# Editing a nanobody against TorD, side chain by side chain

On a helix of the bacterial molecular chaperone TorD sits an aspartate with a nanobody's CDR1 loop gathered around it. In the starting design, a methionine, an isoleucine and a tyrosine all lean on this one residue, while CDR3 reaches toward a cluster of target leucines.

The TorD target sequence: MSAVRPDEFEALADAYAFLGNSLLRPMSQTASVGLDAGFWAAFPDFGSEAVAAAVRELALWAEAGSSAAEADRVRDVSVEYTQLFVGPPKPAAPPWETMNRAEGVTVGFGEPTFQMRQLLGAVGLELSNENRQYEDHMGIELLYLSELCRRAGARKGEAASSTASEPVNDAEAAETAGETAPEPTDFITKHPLAWIDFFSARVREAAPDGYFVRLLALTKALLQQQVACG

The starting nanobody: EVQLLESGGGEVQPGGSLRLSCAASGFMFGIYDMSWYRQAPGKQREWVSHIDFRGKITYAESVKGRFTISRDNAKNTLYLQMSSLRAEDTAVYYCARIDDTELIKSTVWGQGTLVTVKP

Predicted structure:
């Protein structure tokens, strides 16, 4: 297995941003490119057989529905989203780490929420949304991971450009870069990968043939691949 | 590497038309909002038009009815069709990728393409 290349960090950042947004809002309110088999055909596999297989399943799913009008497809995925992650009266697959770490946890606010709030704050990020989302939502964890990947790619890009003669280092600039952000693999291991199996099992039980069970299979494959590559 | 490469700029007479293109590479084009900005000599960069990932479009008041933004996700390309050009439209035009999530707001800029409308 090859280490993650600098240009691959940008592709990972895009992938995690797409996946995170897909879990935070119904398809009627975010990108609908997941309906397009061509989008999946162009999706990078990062040298992983597991990622390639998950992408292929999404491409097949997208093609199987391609005869329906796009508006109807968006509505159907948005209905699936609502049933899984919103309710009523409650989500079939609660999308917060707190509720997926152990059996019997019935409250959506816990230690993972505080941990994520602290991690976000350390890099100057916070939720912009008033929708009562907690910071340990899988979508938020993936958006944070996307930012970690962008920062990791920027650091490695700077190292590769060691022949640049112009930059007069500003002490502030050096202190800002990478000062408080954890390594992506450490974050993955502690947070999204630690609970995605419980979360995915609930999604599969509630909607075994749907979009989100396939999307989470891809998410897990990406997380595992990045950890394996260090 | 994320790249945005504008083309289609040039000289044109008042009332003329130009079509700008922005070729995108190194990222998943279809998941991002895209915008055009412009910067006239001696002025601050100003927003011209925006198209979100779903295809919803907005325009600056100064260009409404004259400019048309569009995108082709299959070709990873953003367009700006400009018509009824005026001297005050003279500027360097920039393609921009807009990153606007629950957590992150940032902009990636292209190199720019010069549009000159002769008086």
């Amino acid at each position: 297995m090859s280490a993650v290349r600098p240009d691959e960090f940008e592709a990972l950042a895009d992938a995690y941003a797409f996946l995170g947004n897909s879990l935070l809002r119904p398809m009627s309110q975010t990108a609908s490119v997941g309906l397009d088999a061509g989008f999946w055909a162009a999706f990078p596999d990062f040298g992983s057989e597991a990622v390639a297989a998950a992408v292929r399943e999404l491409a097949l799913w997208a093609e199987a529905g391609s005869s329906a009008a796009e508006a109807d497809r968006v509505r159907d995925v948005s209905v699936e989203y609502t049933q899984l992650f919103v309710g009523p009266p409650k989500p079939a697959a609660p999308p917060w780490e707190t509720m997926n770490r152990a059996e019997g946890v019935t409250v959506g606010f816990g230690e993972p929420t505080f941990q994520m709030r602290q991690l976000l704050g350390a890099v100057g990020l916070e939720l912009s949304n008033e929708n009562r989302q907690y910071e340990d939502h899988m979508g938020i964890e993936l958006l944070y991971l996307s930012e970690l990947c962008r920062r990791a790619g920027a650091r490695k890009g700077e190292a590769a450009s060691s022949t640049a003669s112009e930059p007069v280092n500003d002490a502030e600039a050096a202190e800002t870069a990478g000062e408080t952000a954890p390594e992506p693999t450490d974050f993955i291991t502690k947070h999204p990968l630690a609970w995605i199996d419980f979360f995915s099992a609930r999604v599969r039980e509630a909607a075994p043939d749907g979009y989100f069970v396939r999307l989470l299979a891809l998410t897990k494959a990406l997380l595992q691949q990045q950890v394996a590559c260090g | 590497e994320v790249q945005l490469l504008e083309s289609g700029g040039g000289e044109v007479q008042p009332g003329g038309s130009l079509r700008l293109s922005c070729a995108a590479s190194g990222f998943m084009f279809g998941i991002y909002d895209m915008s055009w900005y412009r910067q006239a000599p001696g002025k601050q960069r100003e927003w011209v038009s925006h198209i979100d990932f779903r295809g919803k479009i907005t325009y600056a008041e100064s260009v409404k009815g004259r400019f048309t933004i569009s995108r082709d996700n299959a070709k990873n390309t953003l367009y700006l069709q400009m018509s009824s050009l005026r001297a005050e439209d003279t500027a360097v035009y920039y393609c921009a990728r807009i990153d606007d999530t629950e957590l992150i707001k940032s902009t990636v800029w292209g190199q720019g393409t010069l549009v000159t409308v002769k008086p």

Nothing here is measured in a lab: the structures are predicted, and each outcome is a computed judgement of the interface. Every variant is built on the current lead and compared with it. Residues are numbered sequentially along each chain, with no antibody numbering scheme.

## Y32N

The nanobody's Tyr32, in CDR1, rests against target Asp14 and hydrogen bonds to both Asp14 and Arg150. Would ordering Y32N give us a better binder than we have now?

No, the prediction is a far worse one. The variant has no reliable placement on TorD, so its contacts are unknown. Asparagine can hydrogen bond, but it is probably too short to reach the same partners, and it has no ring to pack with.

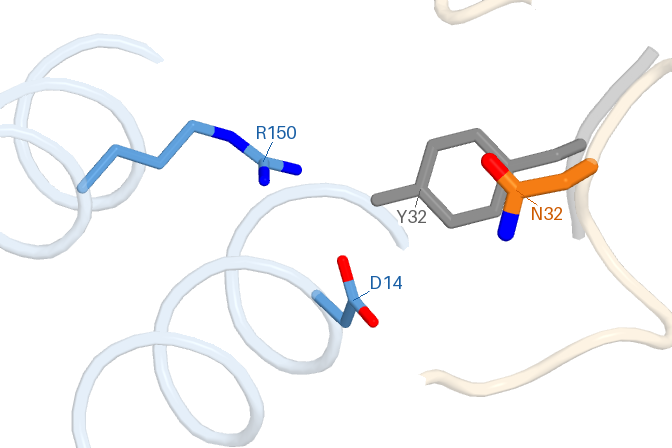
Y32N beside target Asp14 and Arg150, with the old side chain in gray, the new one in orange and the target's residues in blue. These views use one predicted model apiece and draw its polar contacts as dashes; only those that persist from model to model count as bonds in the text.

## E102K

In CDR3, Glu102 touches target Leu24 and Leu143, forms a salt bridge with Arg25 and bonds backbone to backbone with Ser128. In which direction does E102K push binding?

Downward, according to the prediction, and the bound arrangement becomes uncertain. A likely reason is that lysine brings a positive charge near the target's Arg25, turning attraction into repulsion.

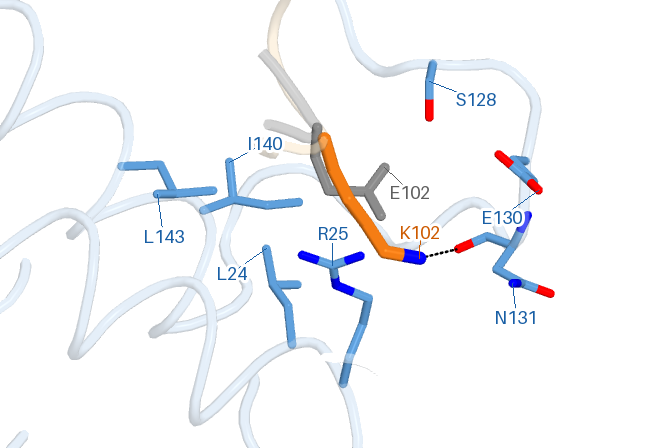
E102K among target residues including Leu24, Arg25, Ser128 and Leu143.

## Y32T and I104T

This variant replaces both the nanobody's Tyr32, partner to target Asp14 and Arg150, and its CDR3 residue Ile104, which lies against target Glu147. What do Y32T and I104T together do to the bound state?

The modelled bound state is strongly destabilised, with no trustworthy geometry to inspect. The effects of the two edits cannot be separated, though Y32N makes the missing tyrosine a reasonable suspect.

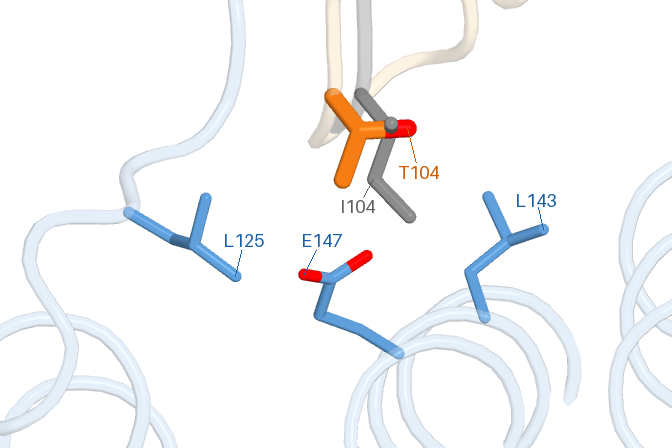
I104T with target Leu125, Leu143 and Glu147.

## I31L

Ile31 of CDR1 nestles against target Asp14, Phe18 and Phe39. Is I31L an improvement or a regression in binding?

It is a large predicted regression, and the nanobody no longer settles into a convincing position. Leucine matches isoleucine in size and greasiness but branches one carbon farther from the backbone. That suggests this aromatic patch is sensitive to shape, so even a conservative swap can be costly.

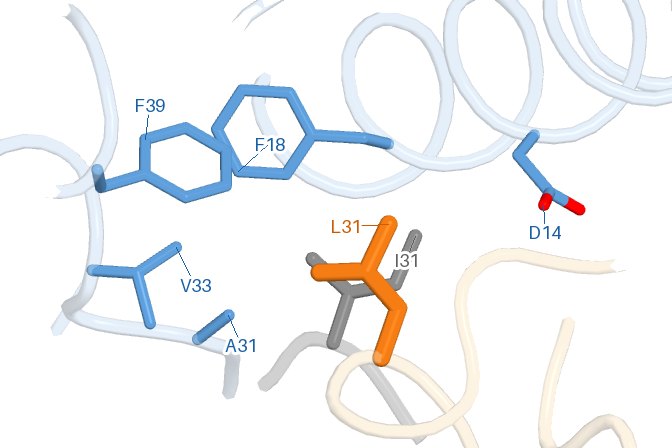
I31L with target Asp14, Phe18, Ala31, Val33 and Phe39.

## M28V

Also in CDR1, Met28 hydrogen bonds through its backbone to target Asp14 and lies against Asp14, Phe39 and Phe43. A quick check on M28V: gain, loss or wash?

A heavy loss in computed binding, leaving no dependable contacts to read. Methionine is long and flexible, and a short, branched valine probably cannot reach as far toward the target's phenylalanines. The starting design remains the current lead.

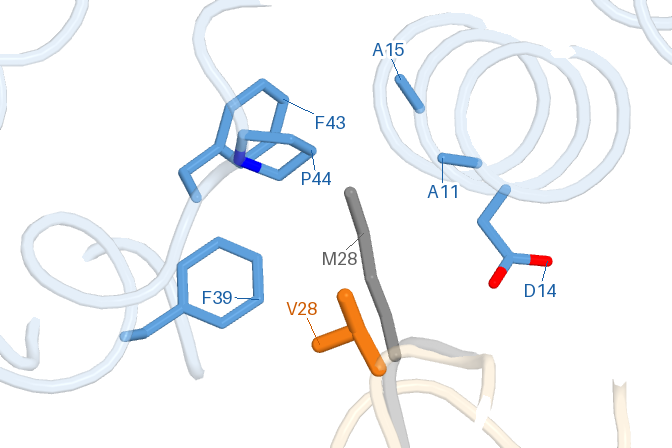
M28V laid onto the earlier design's pose, near target residues including Asp14, Phe39 and Phe43.

## F27Y and F53W

Phe27 in CDR1 only grazes target Asp14, while Phe53 in CDR2 sits on the target's loop residues Thr30 and Ala31. Would ordering F27Y with F53W get us a better binder?

No, it is expected to bind far worse, and its position on the target is unresolved. Both edits enlarge an aromatic side chain, so crowding is plausible, but either edit or both could be responsible.

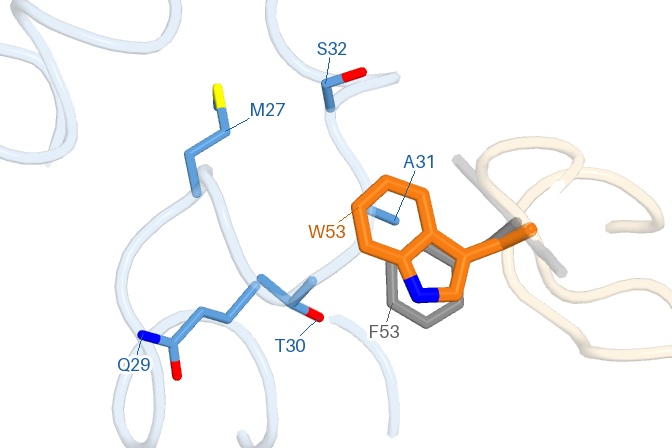
F53W beside target Met27, Gln29, Thr30, Ala31 and Ser32.

## D99Q

Asp99 in CDR3 forms a salt bridge with Arg150, on a target helix. Which way does D99Q move binding?

Upward, in the prediction, and this variant becomes the current lead. Gln99 gives up the salt bridge and only brushes target Ala17 and Arg150, so the contacts do not explain the gain. One possibility is that stripping water from the charged aspartate costs more than the bridge repays.

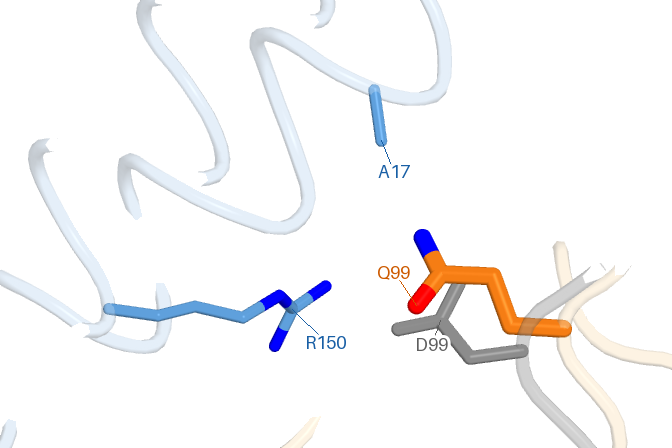
D99Q with target Ala17 and Arg150.

## F53V and I104P

The nanobody's Phe53 covers target Thr30 and Ala31, and its Ile104 leans on target Glu147. How does the bound state respond to F53V plus I104P?

It is predicted to be stabilised, so both edits join D99Q in the current lead. Val53 keeps the same partners, while Pro104 lightly touches target Leu125 and Glu126. Elsewhere, the nanobody's Met28 picks up target Pro44 and its Arg54 hydrogen bonds to target Ser32, although its Leu103 loses target Tyr144.

A small side chain seems sufficient at position 53, and proline may usefully stiffen CDR3. Neither edit is tested alone, so the credit belongs to the pair.

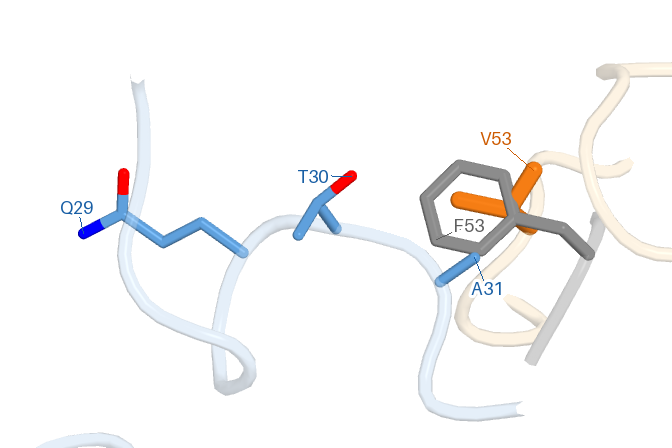
F53V beside target Gln29, Thr30 and Ala31.

## S106T

Ser106 in CDR3 makes no consistent contact with TorD. Is S106T an improvement or a regression over the current lead?

Neither: predicted binding is on par, and the edit is not kept. Thr106 also stays clear of the target, which probably explains why an extra methyl group matters so little. Other contacts shift without net benefit. The nanobody's Arg54 trades its bond to target Ser32 for contact with Ser28, and the backbone of its Asp100 bonds to target Asn21.

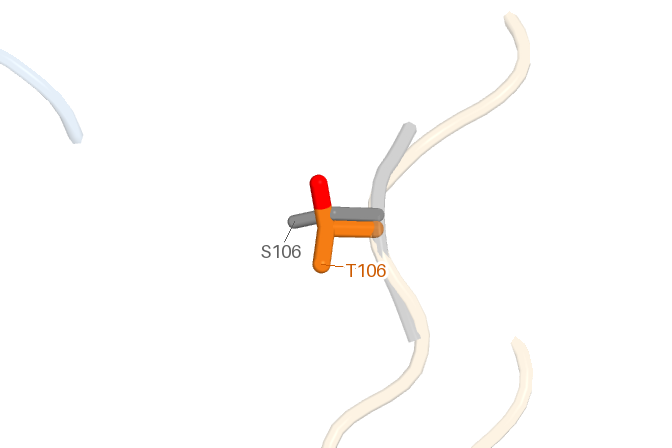
S106T, with no target residue close enough to be drawn.

## L103P

Leu103 in CDR3 sits among the target's Leu120, Leu127 and Leu143. Is L103P a gain, a loss or a wash?

A predicted loss, so leucine stays. Pro103 touches target Leu125 and Leu127 but lets go of Leu120 and Leu143. Added contacts from the nanobody's Glu102 to target Leu143, and from its Pro104 to target Glu147, do not make up the difference. Proline is probably too compact to fill this hydrophobic cluster.

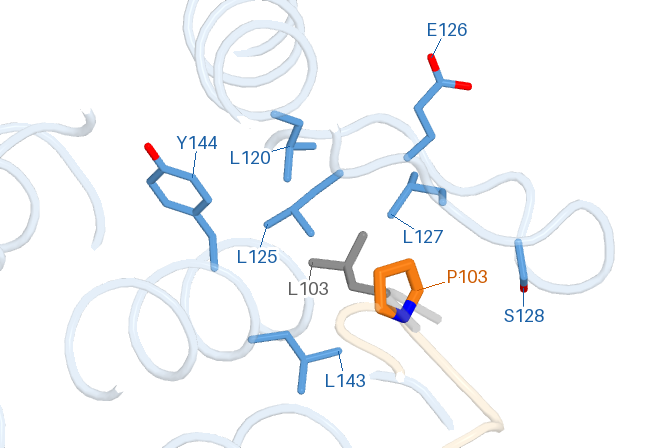
L103P among target residues including Leu120, Leu125, Leu127 and Leu143.

## G30D

Gly30 in CDR1 just skims target Ala31 and Val33. Would ordering G30D buy us a better binder?

No, the computed result is a roughly equivalent one, and the current lead stands. Asp30 skims the same residues, suggesting a tolerant spot at the rim of the interface.

Changes elsewhere may cancel out. The nanobody's Tyr32 gains contact with target Ala17, and its Gln99 hydrogen bonds to target Asn21 and the backbone of Leu143. Meanwhile its Met28 and Ile31 lose target Phe39, and Met28 also loses target Ala15.

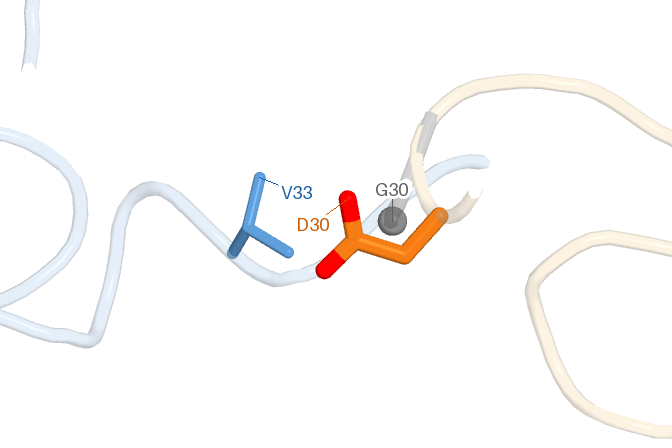
G30D next to target Val33.

## G30R

The same nanobody glycine, in glancing contact with target Ala31 and Val33, now takes a long, positive side chain. In which direction does G30R push binding?

Nowhere much: predicted binding stays put, and glycine is retained. Arg30 lies against target Val33 and forms a salt bridge with Asp36, while the nanobody's Met28 loses target Phe39. A salt bridge at the rim probably adds little because water competes for both charges.

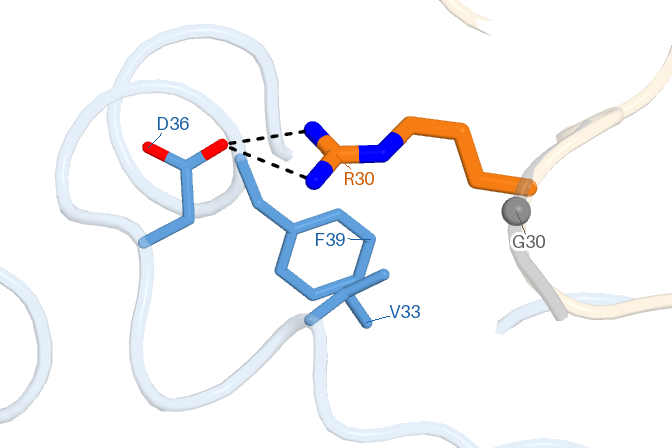
G30R with target Val33, Asp36 and Phe39.

## E102P

In the current lead, the nanobody's Glu102 touches target Leu24, pairs its backbone with that of Ser128 and hydrogen bonds to Asn131. Its earlier salt bridge to target Arg25 is absent. What is the impact of E102P on the bound state?

The modelled bound state is stabilised, and E102P is carried forward. Pro102 gives up those hydrogen bonds and fits against target Leu24, Asn131 and Leu143. The nanobody's Asp100 also gains a backbone hydrogen bond to target Asn21 and a hydrogen bond to Thr30.

The nonpolar ring likely suits the neighbouring leucines and may steady the loop. Read alongside E102K, this suggests that a negative charge is dispensable here, while a positive one is unwelcome.

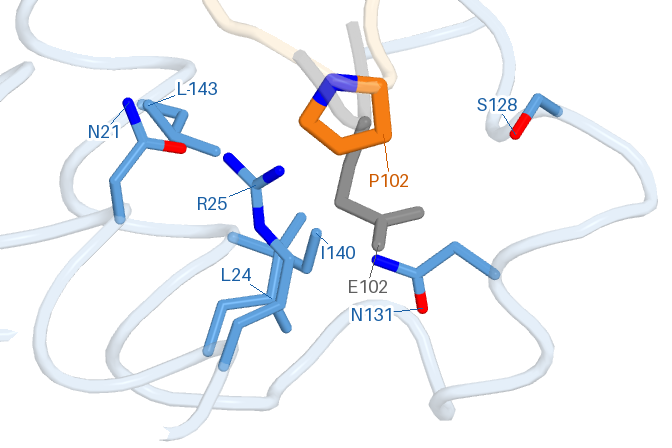
E102P among target residues including Asn21, Leu24, Asn131 and Leu143.

## Y32W

The nanobody's Tyr32 still rests on target Asp14 and hydrogen bonds to Asp14 and Arg150. Does Y32W count as an improvement or a regression?

A large regression in predicted binding, so tyrosine stays. Trp32 keeps both the packing and the hydrogen bond with target Asp14 but loses Arg150. The nanobody's Asp100 also loses its bonds to target Asn21 and Thr30, while its Pro102 gains target Leu127 and its Leu103 gains target Leu125.

Tyrosine's hydroxyl can both donate and accept hydrogen bonds, whereas tryptophan's ring NH only donates. Given the asparagine and threonine variants, the position seems to need that dual chemistry at tyrosine's full reach.

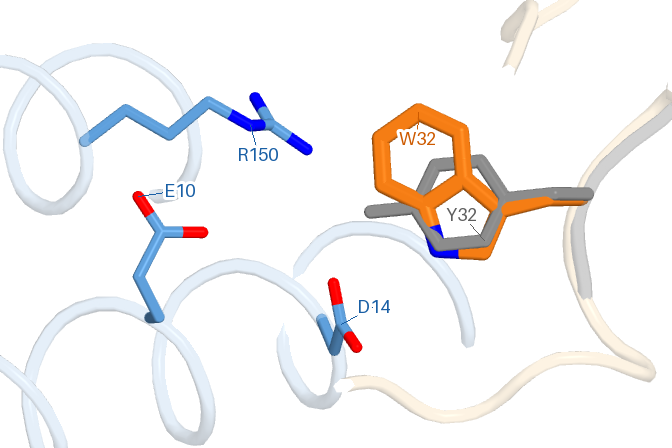
Y32W with target Glu10, Asp14 and Arg150.

## The resulting design: F53V, D99Q, E102P and I104P

The best design overall carries these four edits and is predicted to bind far better than the start, with a confidently modelled interface.

Its sequence: EVQLLESGGGEVQPGGSLRLSCAASGFMFGIYDMSWYRQAPGKQREWVSHIDVRGKITYAESVKGRFTISRDNAKNTLYLQMSSLRAEDTAVYYCARIQDTPLPKSTVWGQGTLVTVKP

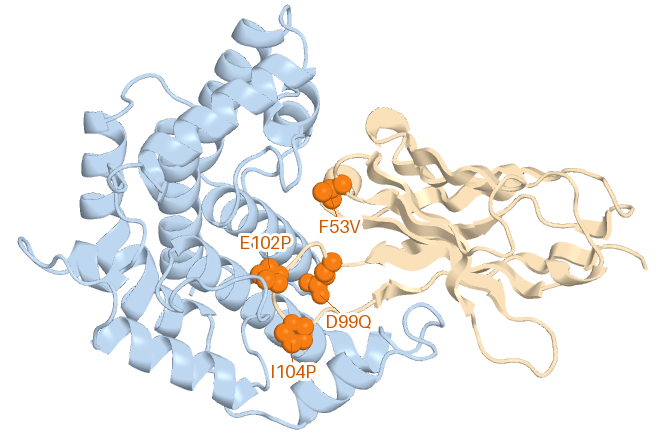
The whole final complex, with TorD in pale blue, the nanobody in pale orange and the side chains that differ from the start as orange spheres.

## What TorD wants from a binder

The predictions favor a closely fitted CDR1 around target Asp14. That means a long, flexible Met28 against target Phe39 and Phe43, a beta-branched Ile31 against target Phe18 and Phe39, and Tyr32 linking target Asp14 to Arg150.

In CDR3, they favor a full-sized hydrophobic Leu103 in the target's leucine cluster, a neutral glutamine at 99 and a proline at 102. Proline at 104 and a small valine at CDR2 position 53 are supported as a pair. Nanobody positions 30 and 106 tolerate the edits tried but gain nothing from them.

The predictions argue against reshaping the CDR1 anchors, even conservatively, against lysine at 102 or proline at 103, and against enlarging the aromatics at 27 and 53 together. They also give little reason to chase salt bridges, since this surface appears to reward side chains that fit more than charges that pair.